Client: What surface does this minibinder cover on its target, a Sphingomonas dehydratase?
Target sequence: MAGRYYDEWQVGDRLTHEIRRTVTETDNLLFSTMTHNPQPLHLDIEAAKASEFGQILVNGTFTFALMIGLSVGDTTLGTLVANLGYDKLVMPNPVFIGDTMRAETEVSELKDSRSRPNAGIVTFTHRLINQRDQIVCQCLRSALLLRRAG
Starting binder: SNAAYVRMQKRQAREMLRDDPSLTEEQRAMLRRLVAASNAEMPQLMLEGADNSPETAKVLQQLII

This is the structural model for those sequences.
């Protein structure tokens, strides 16, 4: 268990998550079909070849899920009470098959919970970054975290 | 590649400016900045705009492809 409790975070804390992940055809295919996204840009190589991209465009919702997933192990694993919401999601750069991703997280805000004295709200900025150091996904995530000392 | 992605985002922004009467002036100003930006400036403008205000973030989310 490697998550931090609410009282162990400070605004401006920044983590570079250790796991890198290459995006594969299988990732995009399985995620898109399992979640019933039928967009030809993600699933039809002939349509994608004919598009302005010239190749399959990876499903942006997979990219978002990967960004959050890569952050969990050393932020909220075992300390999360609930996700309260996601905001300001943007995808400034595309993702293609073969791109290699890393994630970064920064603490943007801390807020005591008035209704839950054993918890607090941490607002994270999450970023997913490709092998060319381009941000491909960013969001704010509000998480209700346990306090260590009750 | 990235150039094609930016072209599609700018195309969407121009269509919104033309077709959506419900946009606030703040949202219109953001979309105009995006259309006018160089391709290299677009990712940073999107990141800054998302952080600027809820109304700006809302319109930028409609550019997700």
């Amino acid at each position: 268990m490697a998550g931090r409790y609410y009282d162990e975070w400070q605004v401006g804390d920044r983590l570079t998550h250790e796991i890198r992940r290459t995006v594969t055809e299988t990732d995009n295919l399985l995620f898109s079909t399992m979640t019933h996204n039928p967009q030809p840009l993600h699933l039809d190589i002939e349509a994608a070849k004919a598009s302005e991209f010239g190749q399959i465009l990876v499903n942006g919702t997979f990219t978002f899920a990967l960004m959050i997933g890569l952050s969990v192990g050393d932020t909220t694993l075992g300390t999360l009470v609930a996700n309260l919401g996601y905001d300001k999601l943007v995808m400034p750069n595309p993702v293609f098959i073969g791109d290699t991703m890393r994630a970064e997280t920064e603490v943007s805000e801390l807020k005591d919970s008035r209704s839950r004295p054993n918890a607090g709200i941490v607002t994270f900025t999450h970023r997913l970054i490709n092998q060319r150091d381009q941000i491909v996904c960013q969001c704010l995530r509000s998480a209700l975290l346990l306090r260590r000392a009750g | 590649s990235n150039a094609a992605y930016v072209r599609m985002q700018k195309r969407q922004a121009r269509e919104m400016l033309r077709d959506d009467p419900s946009l606030t002036e703040e949202q219109r100003a953001m979309l105009r900045r995006l259309v006018a930006a160089s391709n290299a400036e677009m990712p940073q403008l999107m990141l800054e705009g998302a952080d600027n205000s809820p109304e700006t973030a809302k319109v930028l989310q409609q550019l997700i492809i």

Consultant: Mostly loops. Binder helix 1 lies against the target's E52, F53, N93 and P94, helix 3 against V90, P92, I135 and the strand residue Q138, and helix 4 and the tail against L57, K88, L89 and M91. All structures and binding changes here are computed, not measured.

Client: The first trial is I64N, in the binder's tail, where isoleucine packs against the target's L89 and M91.

Consultant: It is expected to help, and becomes the running best. Asparagine hydrogen-bonds to the backbone of both residues while touching V90 and M91. Its amide probably satisfies exposed backbone groups that a hydrocarbon cannot.

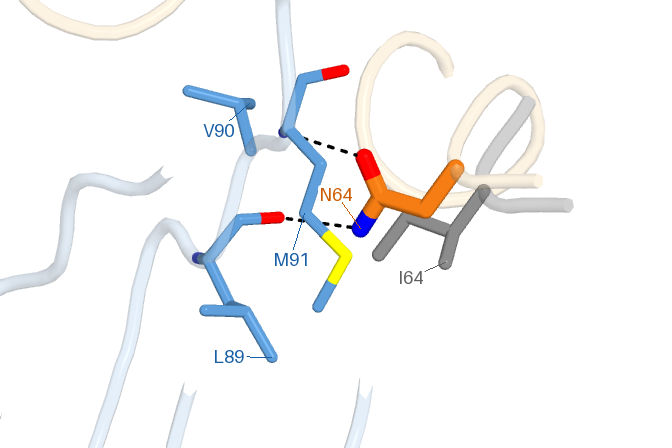
I64N beside the target's L89, V90 and M91, with the old side chain gray, the new one orange and target residues blue. Each close-up shows one of several predicted models, with close polar atoms joined by dashes; some don't hold up in repeat predictions, and the text doesn't count them.

Client: What about M8V, A40E and M46Q? Binder M8 rests on the target's F53 and M46 on P92, while A40 has no steady contact.

Consultant: This is a better predicted binder, so all three stay. V8 touches both E52 and F53, Q46 still meets P92, and E40 stays clear. Compact valine may fit more neatly, but the credit cannot be divided.

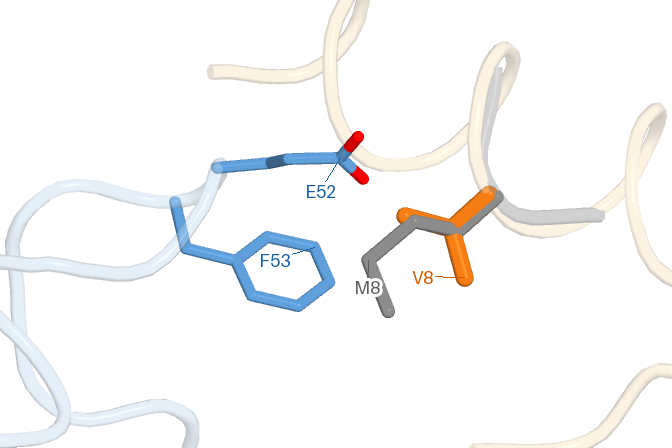
M8V with the target's E52 and F53.

Client: And Y5H with Q61M? Binder Y5 packs against the target's F53, P92, N93 and P94 and hydrogen-bonds to M91's backbone. Q61, in helix 4, touches K88 and L89 and bonds to L89's backbone.

Consultant: The pair is predicted to weaken binding and is dropped. Histidine keeps the backbone bond but loses P92, and methionine's side chain cannot replace glutamine's hydrogen bond. Either loss could matter.

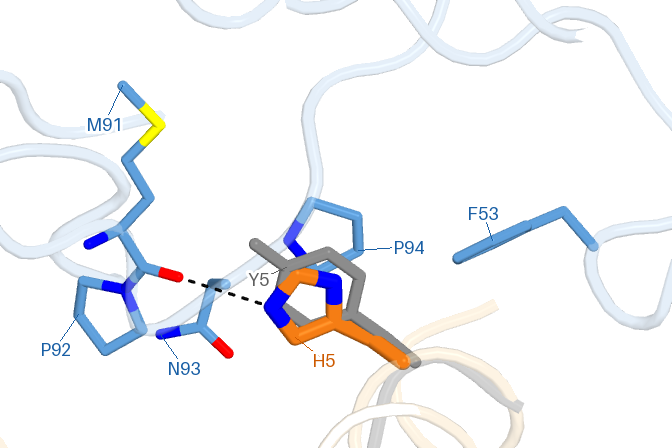
Y5H with the target's F53, M91, P92, N93 and P94.

Client: Next come Q12K and L60A. Binder Q12 has no steady target contact, and L60 only grazes the target's V90.

Consultant: They are expected to help and join the running best. Neither position changes its contacts, though binder I65 now reaches the target's F53. The contacts offer no clear explanation.

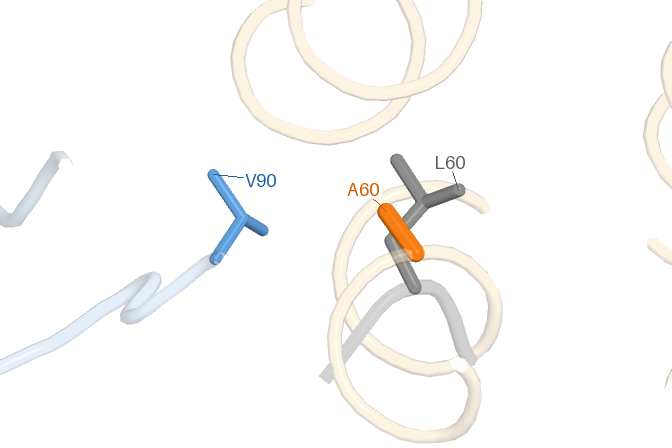
L60A near the target's V90.

Client: How does T56A fare? That helix 4 threonine makes no lasting contact with the target.

Consultant: Predicted binding is essentially unchanged, so threonine stays. Alanine makes no contact either, and a new hydrogen bond from binder A50's backbone to the target's K88 brings no evident gain.

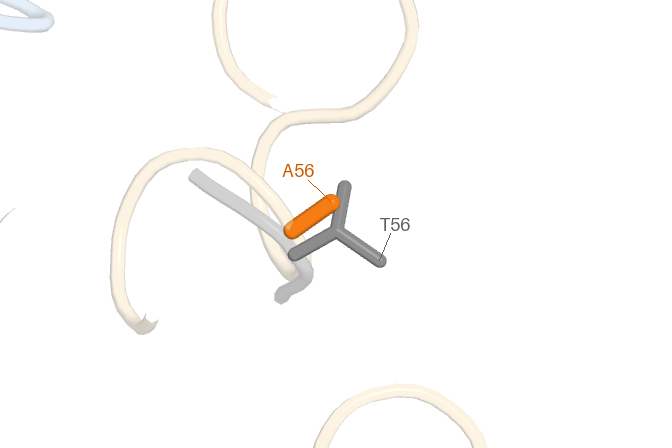
T56A, with no target residue close enough to draw.

Client: Consider V8H and D51L. Binder V8 sits against the target's E52 and F53, and D51 brushes Q138.

Consultant: That makes a poorer predicted binder, which is set aside. Histidine adds a hydrogen bond to E52, but binder A4 loses its contact there, and L51 still only brushes Q138. The ring may displace helix 1, or leucine may suit its polar surroundings poorly.

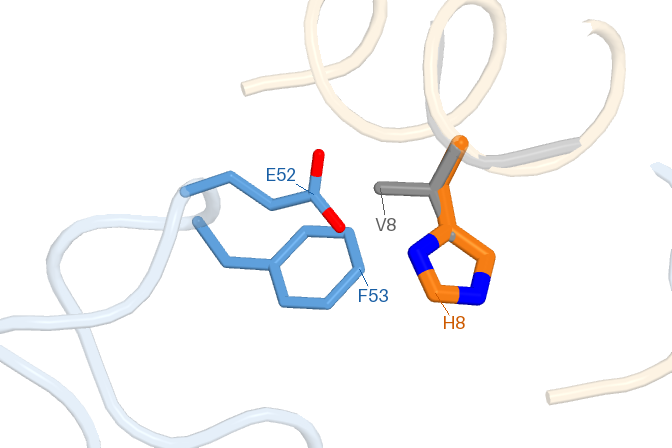
V8H with the target's E52 and F53.

Client: What of Y5M and A50K? Binder Y5 bridges the target's F53 and M91–P94 loop, and A50 lies on V90.

Consultant: They are expected to hurt badly, and neither is kept. The binder has no reliable predicted placement, so new contacts cannot be read. Losing the ring or crowding V90 with lysine could be responsible.

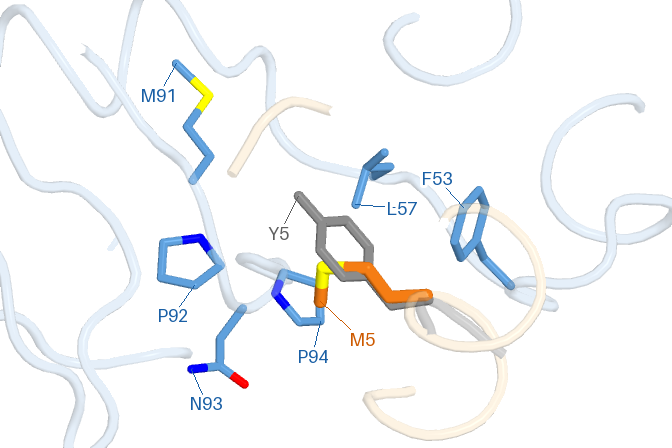
Y5M laid onto the earlier design's pose, with the target's F53, L57 and M91–P94.

Client: And A4S with Y5D? Binder A4 touches the target's E52 and F53, next to the tyrosine's site on F53 and M91–P94.

Consultant: This is a far poorer predicted binder, also discarded, and how it would sit is uncertain. A short, charged aspartate seems ill suited to covering phenylalanine and proline rings, although serine may contribute.

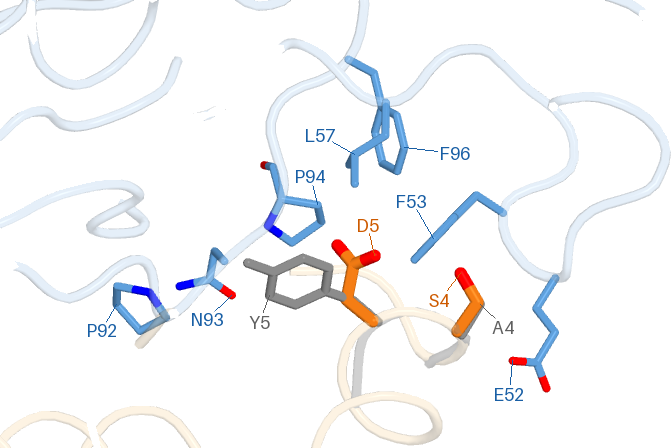
Y5D and A4S laid onto the earlier design's pose, with the target's E52, F53, L57, P92–P94 and F96.

Client: Now N2S and A4M. Binder N2 hydrogen-bonds to the target's N93 and Q134 and touches P94, while A4 meets E52 and F53.

Consultant: These are predicted to weaken binding, so the running best stands. Serine hardly reaches N93 or Q134, and methionine keeps E52 but loses F53. One may be too short and the other too bulky.

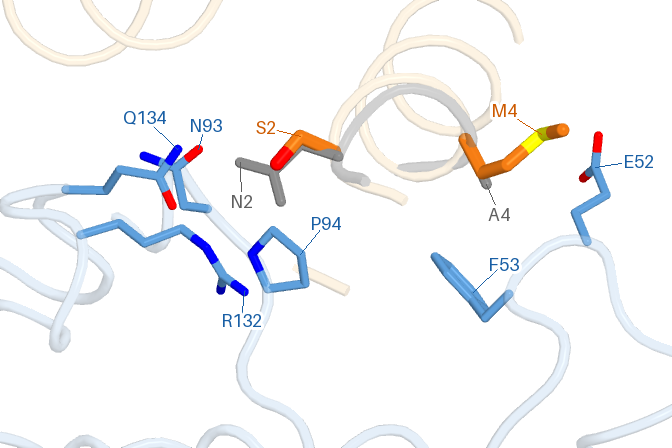
N2S and A4M with the target's E52, F53, N93, P94, R132 and Q134.

Client: What about S1A, N2L and Q61H? Binder S1 skims the target's F96, N2 bonds to N93 and Q134, and Q61 touches K88 and bonds to L89's backbone.

Consultant: The set is expected to hurt and is left behind. A1 settles against F96, but L2 loses the hydrogen bonds, and H61 keeps its bond while losing K88. Those losses plausibly outweigh the added packing.

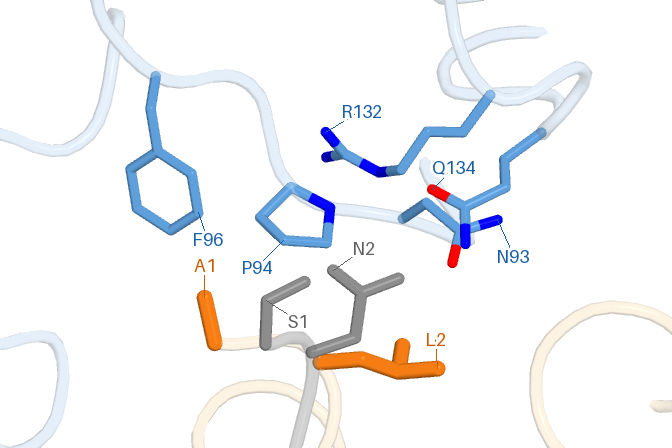
N2L and S1A with the target's N93, P94, F96, R132 and Q134.

Client: Then N39D and P54D, in helices 3 and 4. Neither original residue contacts the target steadily.

Consultant: Together they are predicted to strengthen binding, giving a new running best. D54 forms a salt bridge with the target's K88, and binder D51 hydrogen-bonds to Q138. D39 stays clear, so the charge pair is the likelier cause, though it is not isolated.

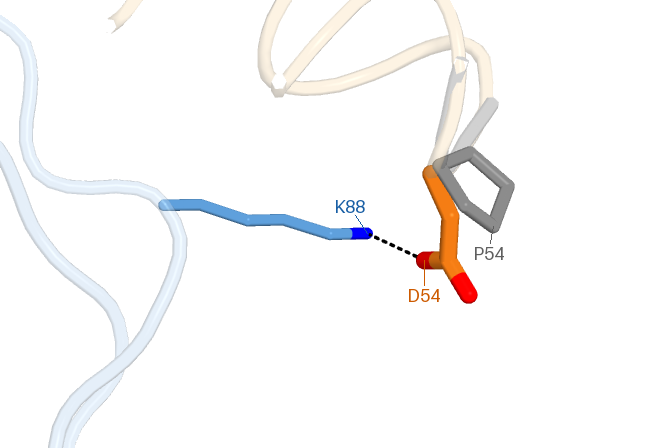
P54D with the target's K88.

Client: How about N2A and N64I? Binder N2 bonds to the target's N93 and touches P94, and N64 bonds to the L89 and M91 backbone.

Consultant: The result is a poorer predicted binder, and both asparagines stay. A2 only grazes P94, and I64 packs along L89–M91 without hydrogen bonds. Binder R7 also loses its salt bridge to E52, and Q61 its bond to L89. This fits the first trial's preference for an amide at 64.

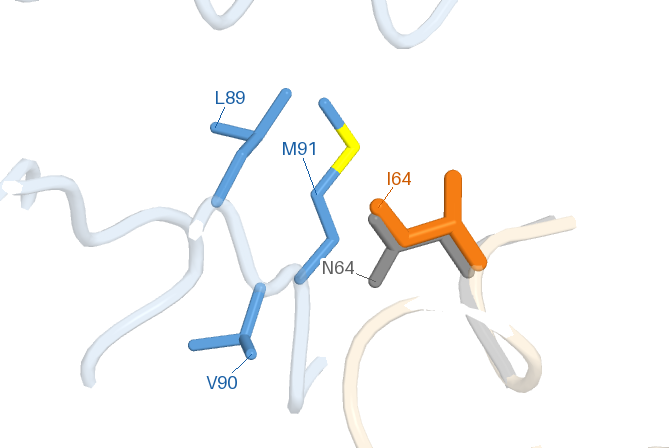
N64I with the target's L89, V90 and M91.

Client: And Y5L with N64S? Both original residues hydrogen-bond to the target's M91 backbone, with Y5 also covering F53 and P92–P94, and N64 bonding to L89.

Consultant: Predicted binding weakens sharply, so neither is adopted. No dependable binding arrangement emerges. Leucine lacks tyrosine's flat ring and hydroxyl, and serine may be too short to span the backbone.

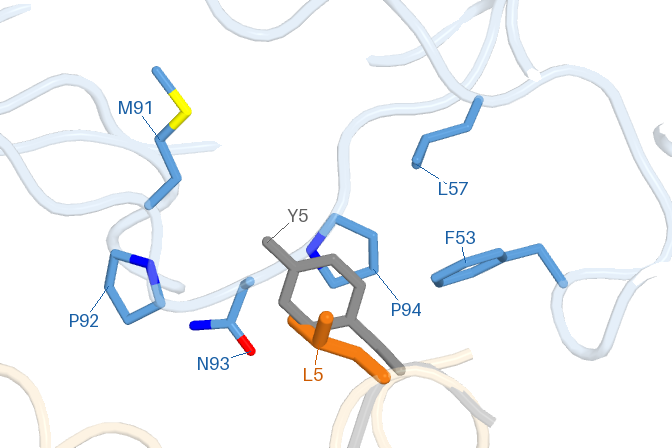
Y5L with the target's F53, L57 and M91–P94.

Client: Next are Y5R and P43H. Binder P43, in helix 3, shares the target's P92 and N93 with Y5.

Consultant: They are expected to hurt greatly and are rejected. The binder's position becomes uncertain, perhaps because both supports on that loop change together.

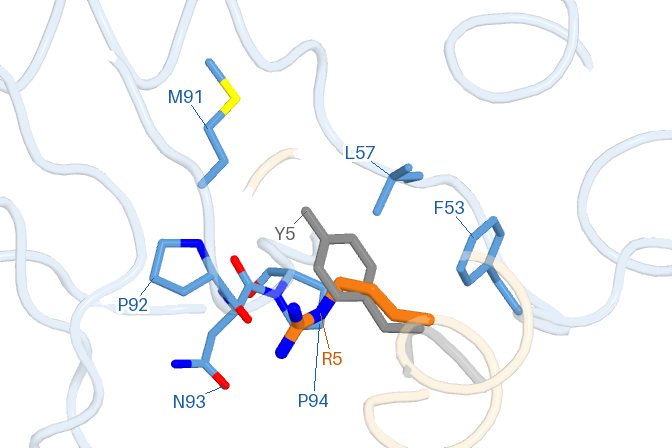
Y5R laid onto the earlier design's pose, with the target's F53, L57 and M91–P94.

Client: What about P43N and D54Q? Binder P43 rests on the target's P92 and N93, and D54 pairs with K88.

Consultant: This is a much poorer predicted binder and goes no further. N43 keeps P92 and hydrogen-bonds to N93, but neutral Q54 loses the salt bridge, and binder D51 lets go of Q138. The lost charge or the lost proline rigidity could explain it.

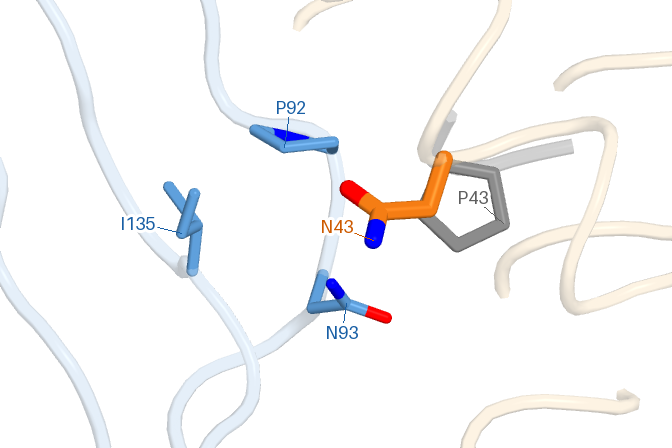
P43N with the target's P92, N93 and I135.

Client: And Q9T with Q61E? Binder Q9 lightly touches the target's M91 and P92, while Q61 lies on K88 and bonds to L89's backbone.

Consultant: They are predicted to weaken binding substantially, so both glutamines remain. T9 makes no steady contact, and binder R7 loses its bridge to E52. E61 bonds to the K88 and L89 backbone but sits near the target's D87, suggesting charge repulsion.

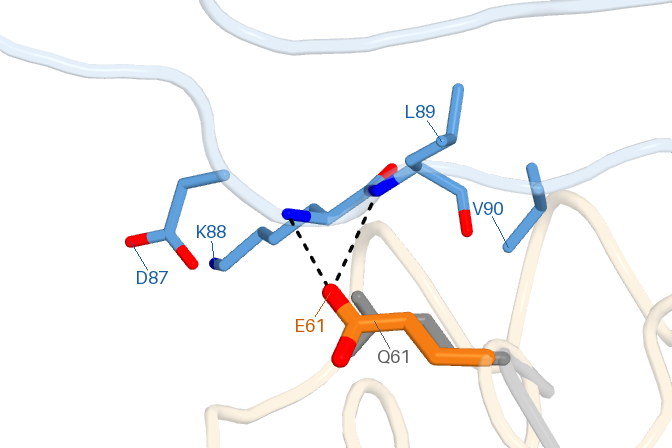
Q61E with the target's D87, K88, L89 and V90.

Client: Take N2Q, Y5I and I65L. Binder N2 meets the target's N93 and P94, Y5 spans F53 and M91–P94, and I65 touches F53 and L57.

Consultant: These are expected to hurt severely and are not kept. No trustworthy placement results. The other substitutions are conservative, so suspicion falls on the missing tyrosine.

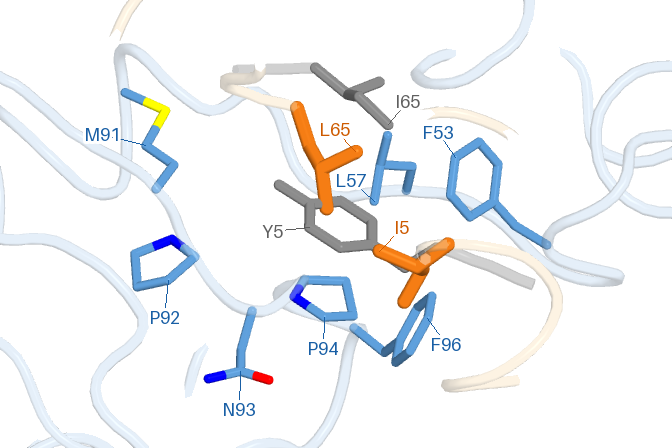
Y5I and I65L with the target's F53, L57, M91–P94 and F96.

Client: What of R7K, P43M and A60S? Binder R7 forms a salt bridge with the target's E52, P43 sits on P92 and N93, and A60 skims V90.

Consultant: They make a far poorer predicted binder, leaving the running best intact. K7 scarcely reaches E52, M43 trades N93 for Q134 and I135, and S60 still skims V90. Binder D51 loses Q138. Lysine's shorter reach or methionine's bulk may be at fault.

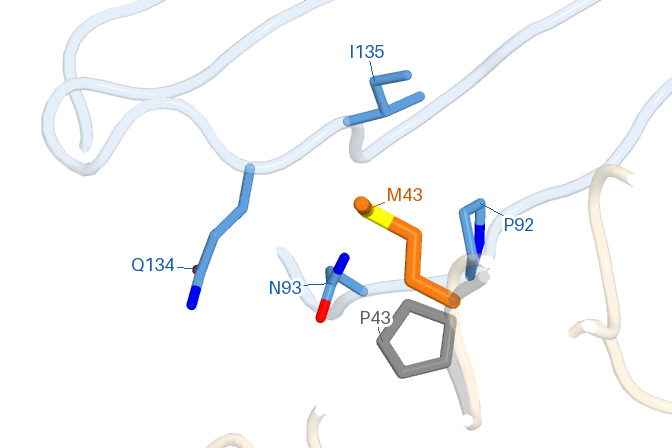
P43M with the target's P92, N93, Q134 and I135.

Client: Which design comes out best overall?

Consultant: The one carrying M8V, Q12K, N39D, A40E, M46Q, P54D, L60A and I64N. It is a far better predicted binder than the start, with a confidently modelled interface.
Final binder: SNAAYVRVQKRKAREMLRDDPSLTEEQRAMLRRLVAASDEEMPQLQLEGADNSDETAKVAQQLNI

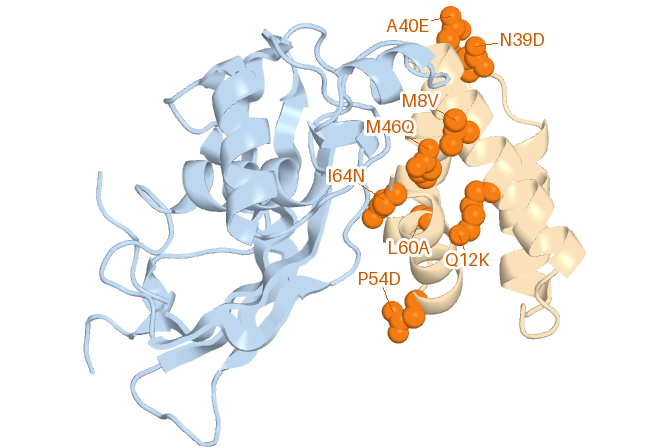
The final complex, with the target pale blue, the binder pale orange and side chains that differ from the start as orange spheres.

Client: So what does this target want from a binder?

Consultant: The predictions favor tyrosine at binder position 5, covering the target's F53 and P92–P94 and bonding to M91's backbone. Every replacement comes with other substitutions, but only histidine, another aromatic ring, retains a reliable placement.

They also favor amides at binder positions 61 and 64 for the target's exposed L89–M91 backbone, with N64 the one gain isolated by a single substitution, and asparagine at 2 for N93. Compact binder residues A4, V8 and P43 appear to suit the nonpolar contacts, alongside L47 on the target's P92 and I135. Charges pair at the edges: binder R7 and R11 with the target's E52, and binder D54 with K88.

The predictions argue against non-aromatic residues at binder position 5, added bulk at 4 or 43, negative charge near the target's D87, and trading hydrogen-bonding amides for hydrophobic side chains.